# Fitting an antibody to the Spr lipoprotein

The antibody Fv in this study covers a mixed surface on lipoprotein Spr from Vibrionaceae. One part is a patch of aromatic and aliphatic side chains, and another is a stretch rich in lysine and arginine.

Target: MYQFYNEWEGTPYRLGGTKKSGIDCSAFVQKAFVEAYKMSLPRTTRQQSKQGVEMSWSDAQQGDLVFFKTKRSTYHVGIYLGNKQFMHASTSKGVIISRIDNPYWASKFWQVRRVTM

Starting design: VH: QVQLVQSGGEVKKPGASVKVSCKASGYSFSDDAISWVRQAPGQGLEWMGWIIIPFGSINYEQKFQGRVTMTTDTSTGTAYMELRSLTSDDTAVYYCARSPFGRGGRRLGGAMDVWGQGTTVTVSS VL: DIQLTQSPDSLAVSLGERATINCKSSQSLAFYEDEGDLLAWYQQKPGQPPKLLIYWASTRASGVPDRFSGSGSGTDFTLTISSLQAEDVAVYYCQQYDGLRTTFGGGTKVDIK

Structure prediction before any mutation:
Amino acid sequence: MYQFYNEWEGTPYRLGGTKKSGIDCSAFVQKAFVEAYKMSLPRTTRQQSKQGVEMSWSDAQQGDLVFFKTKRSTYHVGIYLGNKQFMHASTSKGVIISRIDNPYWASKFWQVRRVTM
Amino acid sequence: QVQLVQSGGEVKKPGASVKVSCKASGYSFSDDAISWVRQAPGQGLEWMGWIIIPFGSINYEQKFQGRVTMTTDTSTGTAYMELRSLTSDDTAVYYCARSPFGRGGRRLGGAMDVWGQGTTVTVSS
Amino acid sequence: DIQLTQSPDSLAVSLGERATINCKSSQSLAFYEDEGDLLAWYQQKPGQPPKLLIYWASTRASGVPDRFSGSGSGTDFTLTISSLQAEDVAVYYCQQYDGLRTTFGGGTKVDIK
């Protein structure tokens, strides 16, 4: 996961994007999972939010998907890295690591999903 | 039985501090948020802030920023609210209330489904 | 900053009659289809803490009598007590939770006429 992050860090956000010129949050997760786990995930955040098993926050582990409801009818997804950190394609800052205990992200938190066996 | 039980009422002089406790029982304390809400005599409800316990994330209402401290002790399932530099305007009943945070991740701005009994704080000279 | 305005400030209703309380938000509280709008209603009797009645604008909390119902969407919300009982004499508050800070309406006192 960290090697993948280093490759993509700073990549700008683009809705529907799948490339280094611009990528969205669910495409970033897709690419990370193909690279790290050889696993195919659905293209959209809404579809990804239904994958695997819902976990309580207290059971969250590195590699789990973390989901947020950032705007009306808008979902956001990232990959939990442990230690209250997650990597994601941020709409404002591109591909970065953020903290889930940041007041903004904490207030938008929706669920944790485990898609790995 | 889910309950929030608060510490007893207090009489304080202007300039003092008060620390109200809120002990949770009958559920997993570490999976929710605790809000503090006060009500001055004859007045409506005023939200003071919250702590999102799973994340340790705290957000204070602007009016109380710098005067309030909200903490938890997860080993005892107890939340605390300390209000400093009291004035007569701080005379109120202080409530703790939980907001479900559990599976489904409903914004903690969700409903406050369990309330403490209230703690009356009277500030007079 | 989301402001809630309740109306009326007080209301007198005969036993068995309908009581209607309104709450207007300065911004839309609409959310996802499967979760409802981010508005709650509370009942507070004298000397008691508030009690949750309705959340997501229209979902009745556990143990709340069927005579209490919430409706509305976006910016305009209503709490209805279909047949007022003596024990329903209280102050009622709406609450929004679509932001970093939650806010309450100013309250509506319901009395028996």

Antibody residues are marked HC (heavy chain) or LC (light chain), and unmarked residues belong to the target. Numbering is sequential along each chain. All structures and outcomes here come from a predictive model, so real binding may differ.

At the start, HC F55 in CDR-H2 lies against target W57, I100, D101, A106 and F109. CDR-H3 reaches F109 and W110, while CDR-L1 faces the basic stretch from K69 to S73. Each variant is built on, and compared with, the best design so far, called the baseline.

## 1. HC F55Y/S57I and LC L29W

This variant is strongly disfavored by the calculation. It cannot be placed reliably on the target, so its contacts are unknown. Tyrosine may push a hydroxyl into the nonpolar patch, and isoleucine cannot make the hydrogen bond from HC S57 to the D101 backbone. Neither effect is separable from the change at LC L29, which has no stable contact in the baseline.

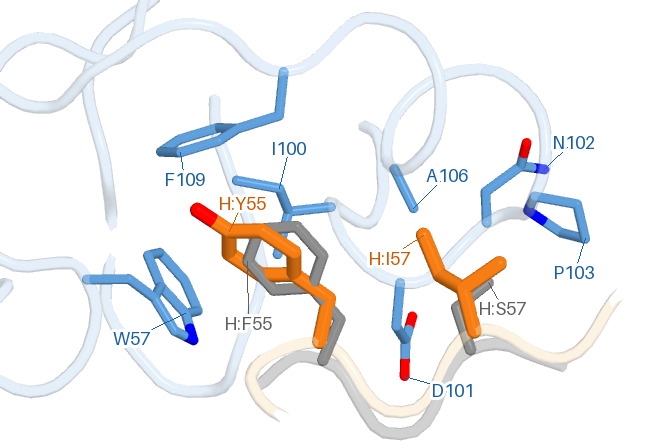
HC F55Y/S57I overlaid on the earlier pose near W57, D101 and F109, with old side chains gray, new ones orange and target residues blue. Here and below, any dashes link polar atoms that lie close in one sampled model; the text counts only contacts that most of the models share.

## 2. LC F31E

Predicted binding is essentially unchanged. The phenylalanine rests against K69, whereas the glutamate lies against K71 and forms backbone hydrogen bonds with R72 and S73. The trade appears even, and the starting design remains the baseline.

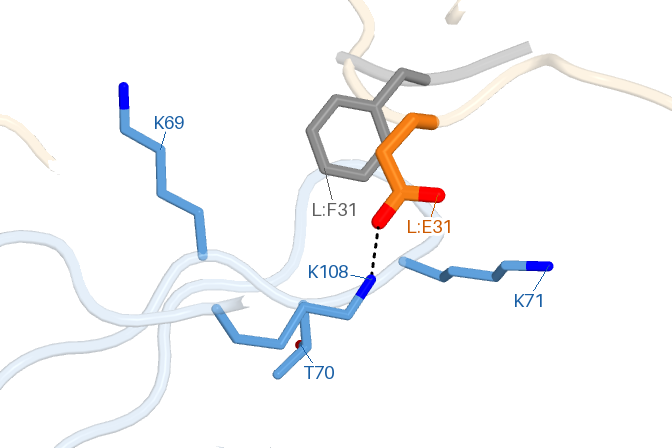
LC F31E near K69, K71 and K108, with the old binder overlaid on the new pose.

## 3. LC A30D/F31E/E33D

This combination is predicted to strengthen binding and becomes the baseline. LC E31 exchanges the ring's contact with K69 for a backbone hydrogen bond with R72. LC D33 forms a salt bridge with K69 that the longer glutamate lacks, while LC position 30 stays unengaged. Elsewhere, HC G104 gains a backbone bond with W110. A more acidic loop plausibly suits this basic surface, though no single substitution can take the credit.

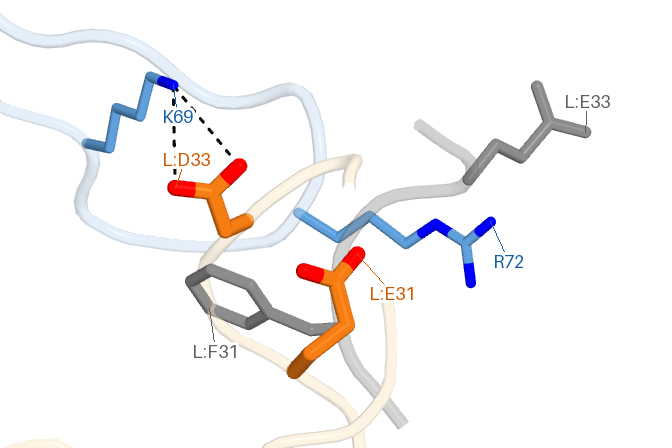
LC F31E/E33D beside K69 and R72, shown in the new pose.

## 4. HC I52F

The substitution is predicted to be very harmful. Isoleucine at this CDR-H2 position fits against A106 and S107, but phenylalanine makes no lasting contact. HC G104 also switches its backbone bond from W110 to E54. The ring is probably the wrong size or shape for this spot.

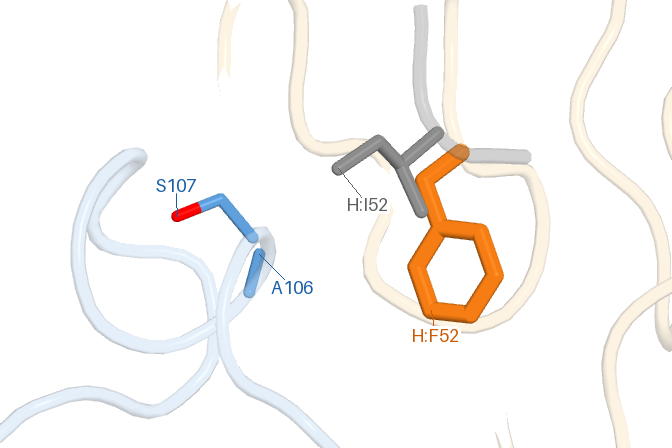
HC I52F beside A106 and S107.

## 5. LC Y32E

This variant is a poorer predicted binder. The tyrosine only grazes K69, K71 and R72, and the glutamate settles against R72 and S73. However, HC I52 and HC R106 lose contacts with S107, and HC G104 loses its bond with W110. Extra acid in CDR-L1 can apparently come at the heavy chain's expense.

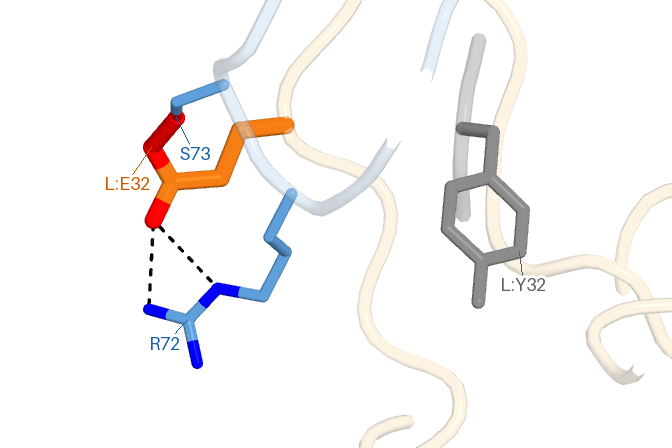
LC Y32E beside R72 and S73, shown in the new pose.

## 6. HC F101Q/G105M and LC E31Y

These substitutions are computed to be unfavorable. In CDR-H3, glutamine gives up the ring's packing against S107 and F109, and methionine loses the glycine's backbone bond with W110. The antibody shifts, and LC Y31 engages K69 in place of R72. The new contacts seem not to repay the CDR-H3 losses.

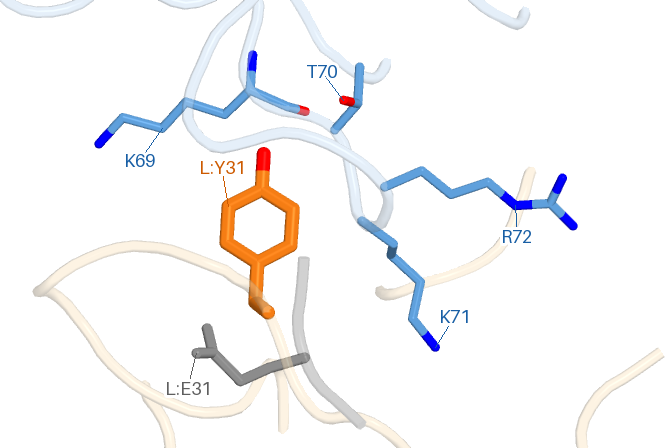
LC E31Y beside the stretch from K69 to R72.

## 7. HC F55Y/I58V and LC E31Y

This set is predicted to weaken binding greatly, and no dependable pose emerges. In the baseline, HC I58 merely brushes P103 and LC E31 bonds to R72 through its backbone, while HC F55 fills the hydrophobic patch. HC F55Y is again a likely culprit, although it is not tested alone.

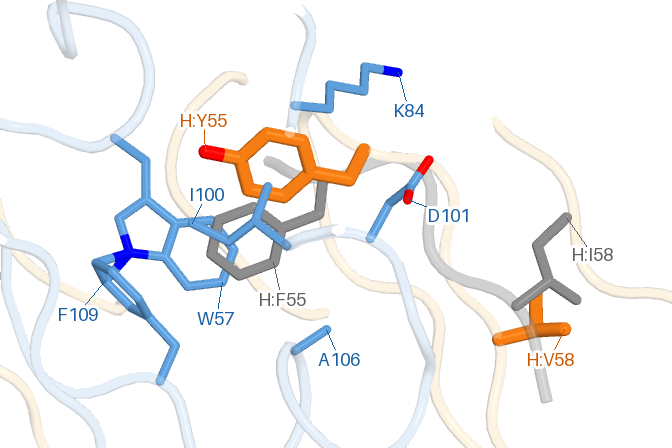
HC F55Y/I58V near W57, K84, I100 and F109.

## 8. HC F55R and LC Y97N

The calculation strongly disfavors this pair and leaves its placement uncertain. LC Y97, in CDR-L3, has only a glancing contact with S107 to lose. The likelier problem is arginine at HC position 55, since burying a charge among W57, I100 and F109 should be costly.

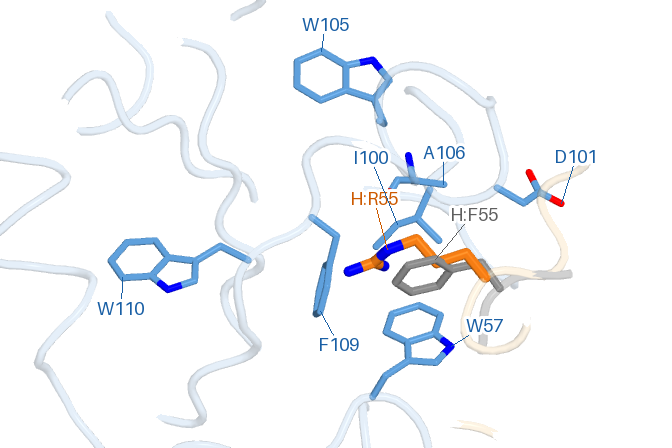
HC F55R overlaid on the earlier pose among W57, I100 and F109.

## 9. HC F55W/S57L/F101M

The result is a poorer predicted binder. Tryptophan retains W57, A106, F109 and the backbone bond to K84, but lets go of I100 and D101. Leucine loses the serine's hydrogen bond to D101, and methionine fails to replace HC F101 against S107 and F109. The patch seems able to admit a larger ring, though with a less complete fit.

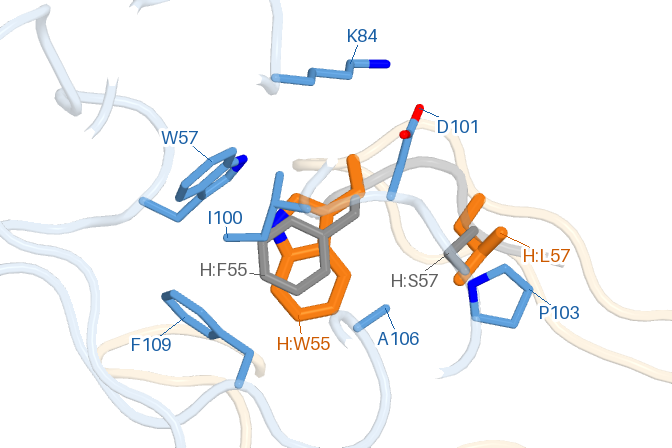
HC F55W/S57L near W57, D101, A106 and F109.

## 10. HC F55V/R103N and LC Y32E

This variant is computed to be highly unfavorable, with no trustworthy pose to inspect. Valine is hydrophobic but probably too small to span the patch that phenylalanine covers. HC R103 and LC Y32 make only light contacts in the baseline, though LC Y32E is already disfavored alone and may contribute.

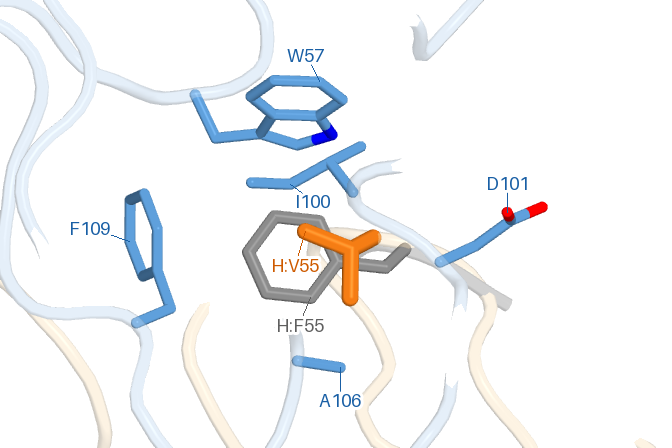
HC F55V near W57, I100 and F109.

## 11. HC G104V and LC D34G/G99N

Together these are predicted to be harmful. The pose shifts, and valine lies against E54, M55 and S56 without the glycine's backbone bond to W110. HC G105 loses its W110 bond too. LC D34G removes hydrogen bonds to S73 and Y75, while LC G99N trades a backbone bond to S107 for a faint contact with K108. The added packing apparently cannot replace these polar links.

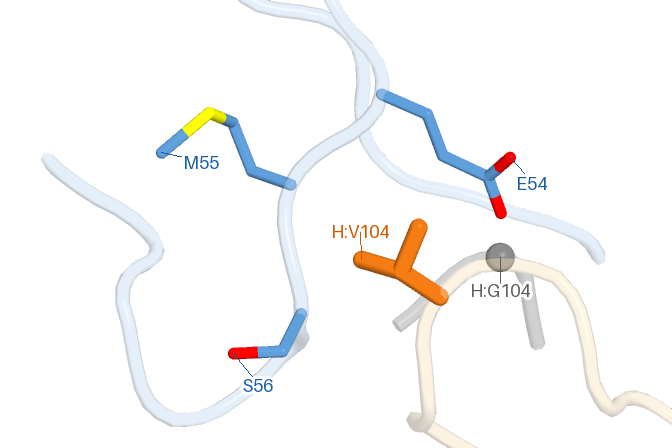
HC G104V beside E54, M55 and S56, shown in the new pose.

## 12. HC S57A and LC R101T

The pair is favored by the calculation and is carried forward. Alanine still rests against D101 without the serine's hydrogen bond, and HC W50 gains packing against P103 and S107. Neither residue at LC position 101 holds a target contact. Closer CDR-H2 packing or less positive charge may outweigh several lost hydrogen bonds, including that between HC G104 and W110.

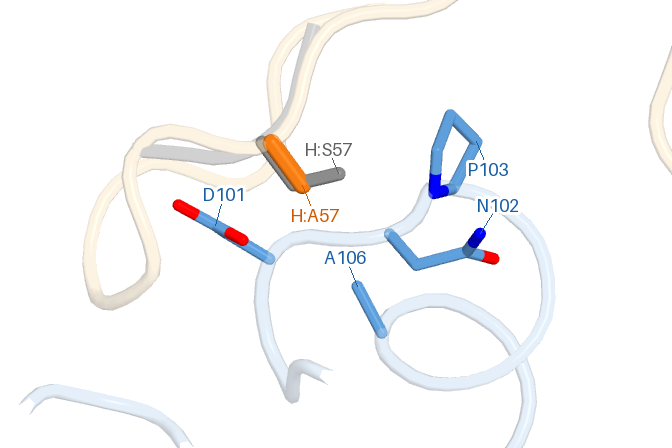
HC S57A near D101, P103 and A106.

## 13. HC I58P and LC E35K

This is a far poorer predicted binder. HC position 58 still only skims P103, and LC position 35 has no stable contact before or after. Yet HC W50, HC N59 and LC L100 all lose their packing against P103. Proline may distort the CDR-H2 backbone, and lysine may be repelled by the basic stretch.

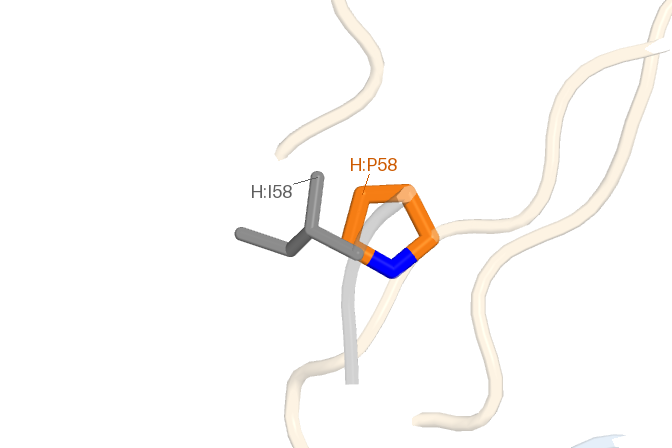
HC I58P, with no target residue near enough to draw.

## 14. LC L38G

This substitution is predicted to be helpful and joins the baseline. Neither leucine nor glycine makes a lasting target contact, so the effect looks indirect. Neighboring LC D37 gains a salt bridge with R72, and HC G104 and HC R106 recover hydrogen bonds to the backbones of W110 and S107, respectively. Glycine may give CDR-L1 the room or flexibility to settle better.

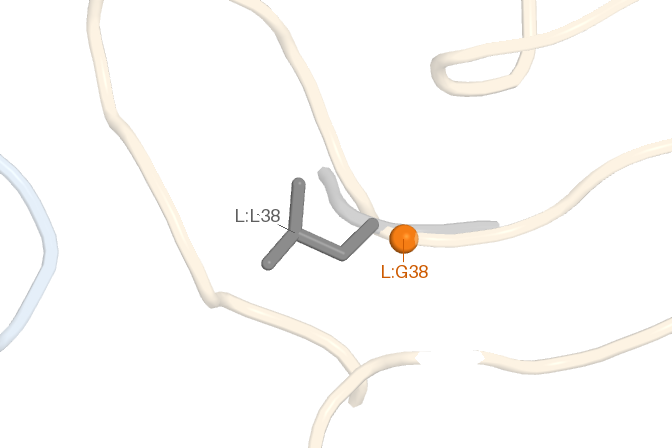
LC L38G, with no target residue near enough to draw.

## 15. HC P54F and LC Y32F

Binding is predicted to weaken sharply. HC F54 leans on W57 and S58 but lacks the proline's backbone hydrogen bond to W57. LC F32 extends the tyrosine's K69 contact to K71, R72 and S73, while HC G104 loses its W110 bond. Proline may be needed to shape CDR-H2, though either substitution could be responsible.

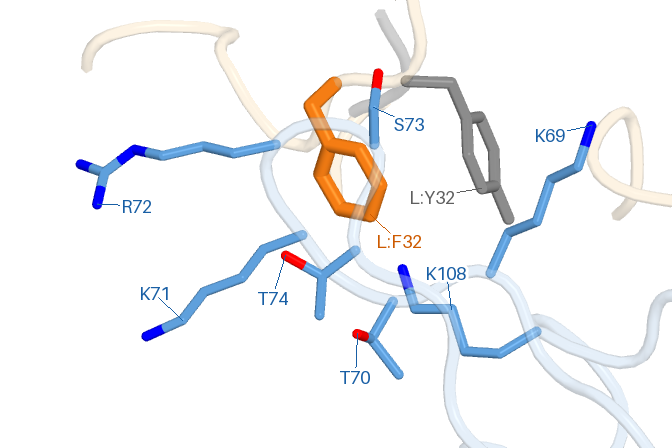
LC Y32F near K69, K71, R72 and S73.

## 16. LC Y32W/D33E

The calculation disfavors this variant. Tryptophan spreads beyond K69 to T70, K71, S73, T74 and Y75. Glutamate forms a salt bridge with R46, whereas the aspartate only brushes R72 and S73. These gains do not explain the outcome. HC G104 again loses its W110 bond, but variant 12 improves despite that same loss.

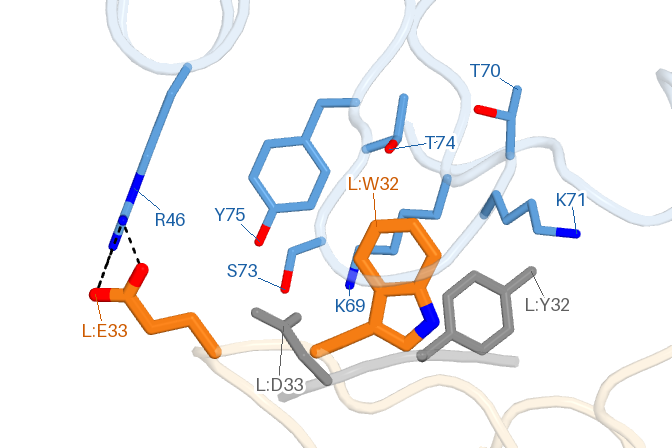
LC Y32W/D33E near R46, K69, S73 and Y75.

## What the target wants from a binder

The best design is variant 14, which carries HC S57A and LC A30D/F31E/E33D/L38G/R101T. It is a far better predicted binder than the start, with a confidently modelled interface.

Final design: VH: QVQLVQSGGEVKKPGASVKVSCKASGYSFSDDAISWVRQAPGQGLEWMGWIIIPFGAINYEQKFQGRVTMTTDTSTGTAYMELRSLTSDDTAVYYCARSPFGRGGRRLGGAMDVWGQGTTVTVSS VL: DIQLTQSPDSLAVSLGERATINCKSSQSLDEYDDEGDGLAWYQQKPGQPPKLLIYWASTRASGVPDRFSGSGSGTDFTLTISSLQAEDVAVYYCQQYDGLTTTFGGGTKVDIK

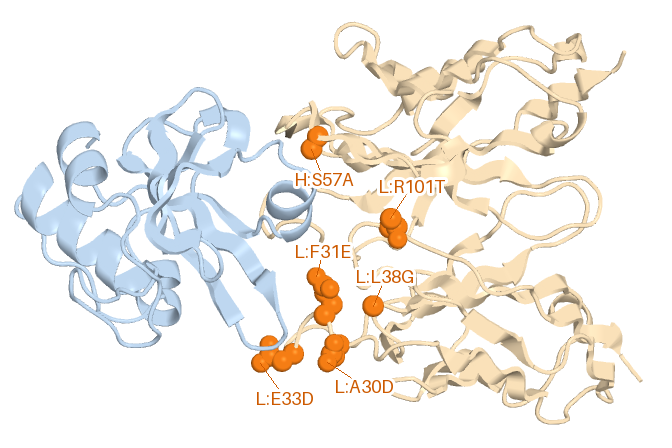
The final complex, with the target pale blue, the binder pale orange and side chains that differ from the start as orange spheres.

The predictions favor a close-fitting CDR-H2: phenylalanine at HC 55 on the hydrophobic patch, isoleucine at HC 52 against A106, proline at HC 54 and a small residue at HC 57. HC W50 and HC N59 cover P103, with LC L100 on Y104. In CDR-H3, they favor keeping HC F101 against F109 and glycines at HC 104 and 105, whose backbones pair with W110.

Opposite the basic stretch, they favor an acidic CDR-L1 with glycine at LC 38 and tyrosine at LC 32. In the final model, LC E31, LC E35 and LC D37 form salt bridges with K108, K69 and R72, respectively.

The calculations argue against replacing HC F55 or LC Y32, enlarging HC I52 or those CDR-H3 glycines, and introducing proline at HC 58 or lysine at LC 35, although most of this evidence comes from combined substitutions. A side chain that touches more of the target can still belong to a poorer predicted binder, so each change is best judged across the whole interface.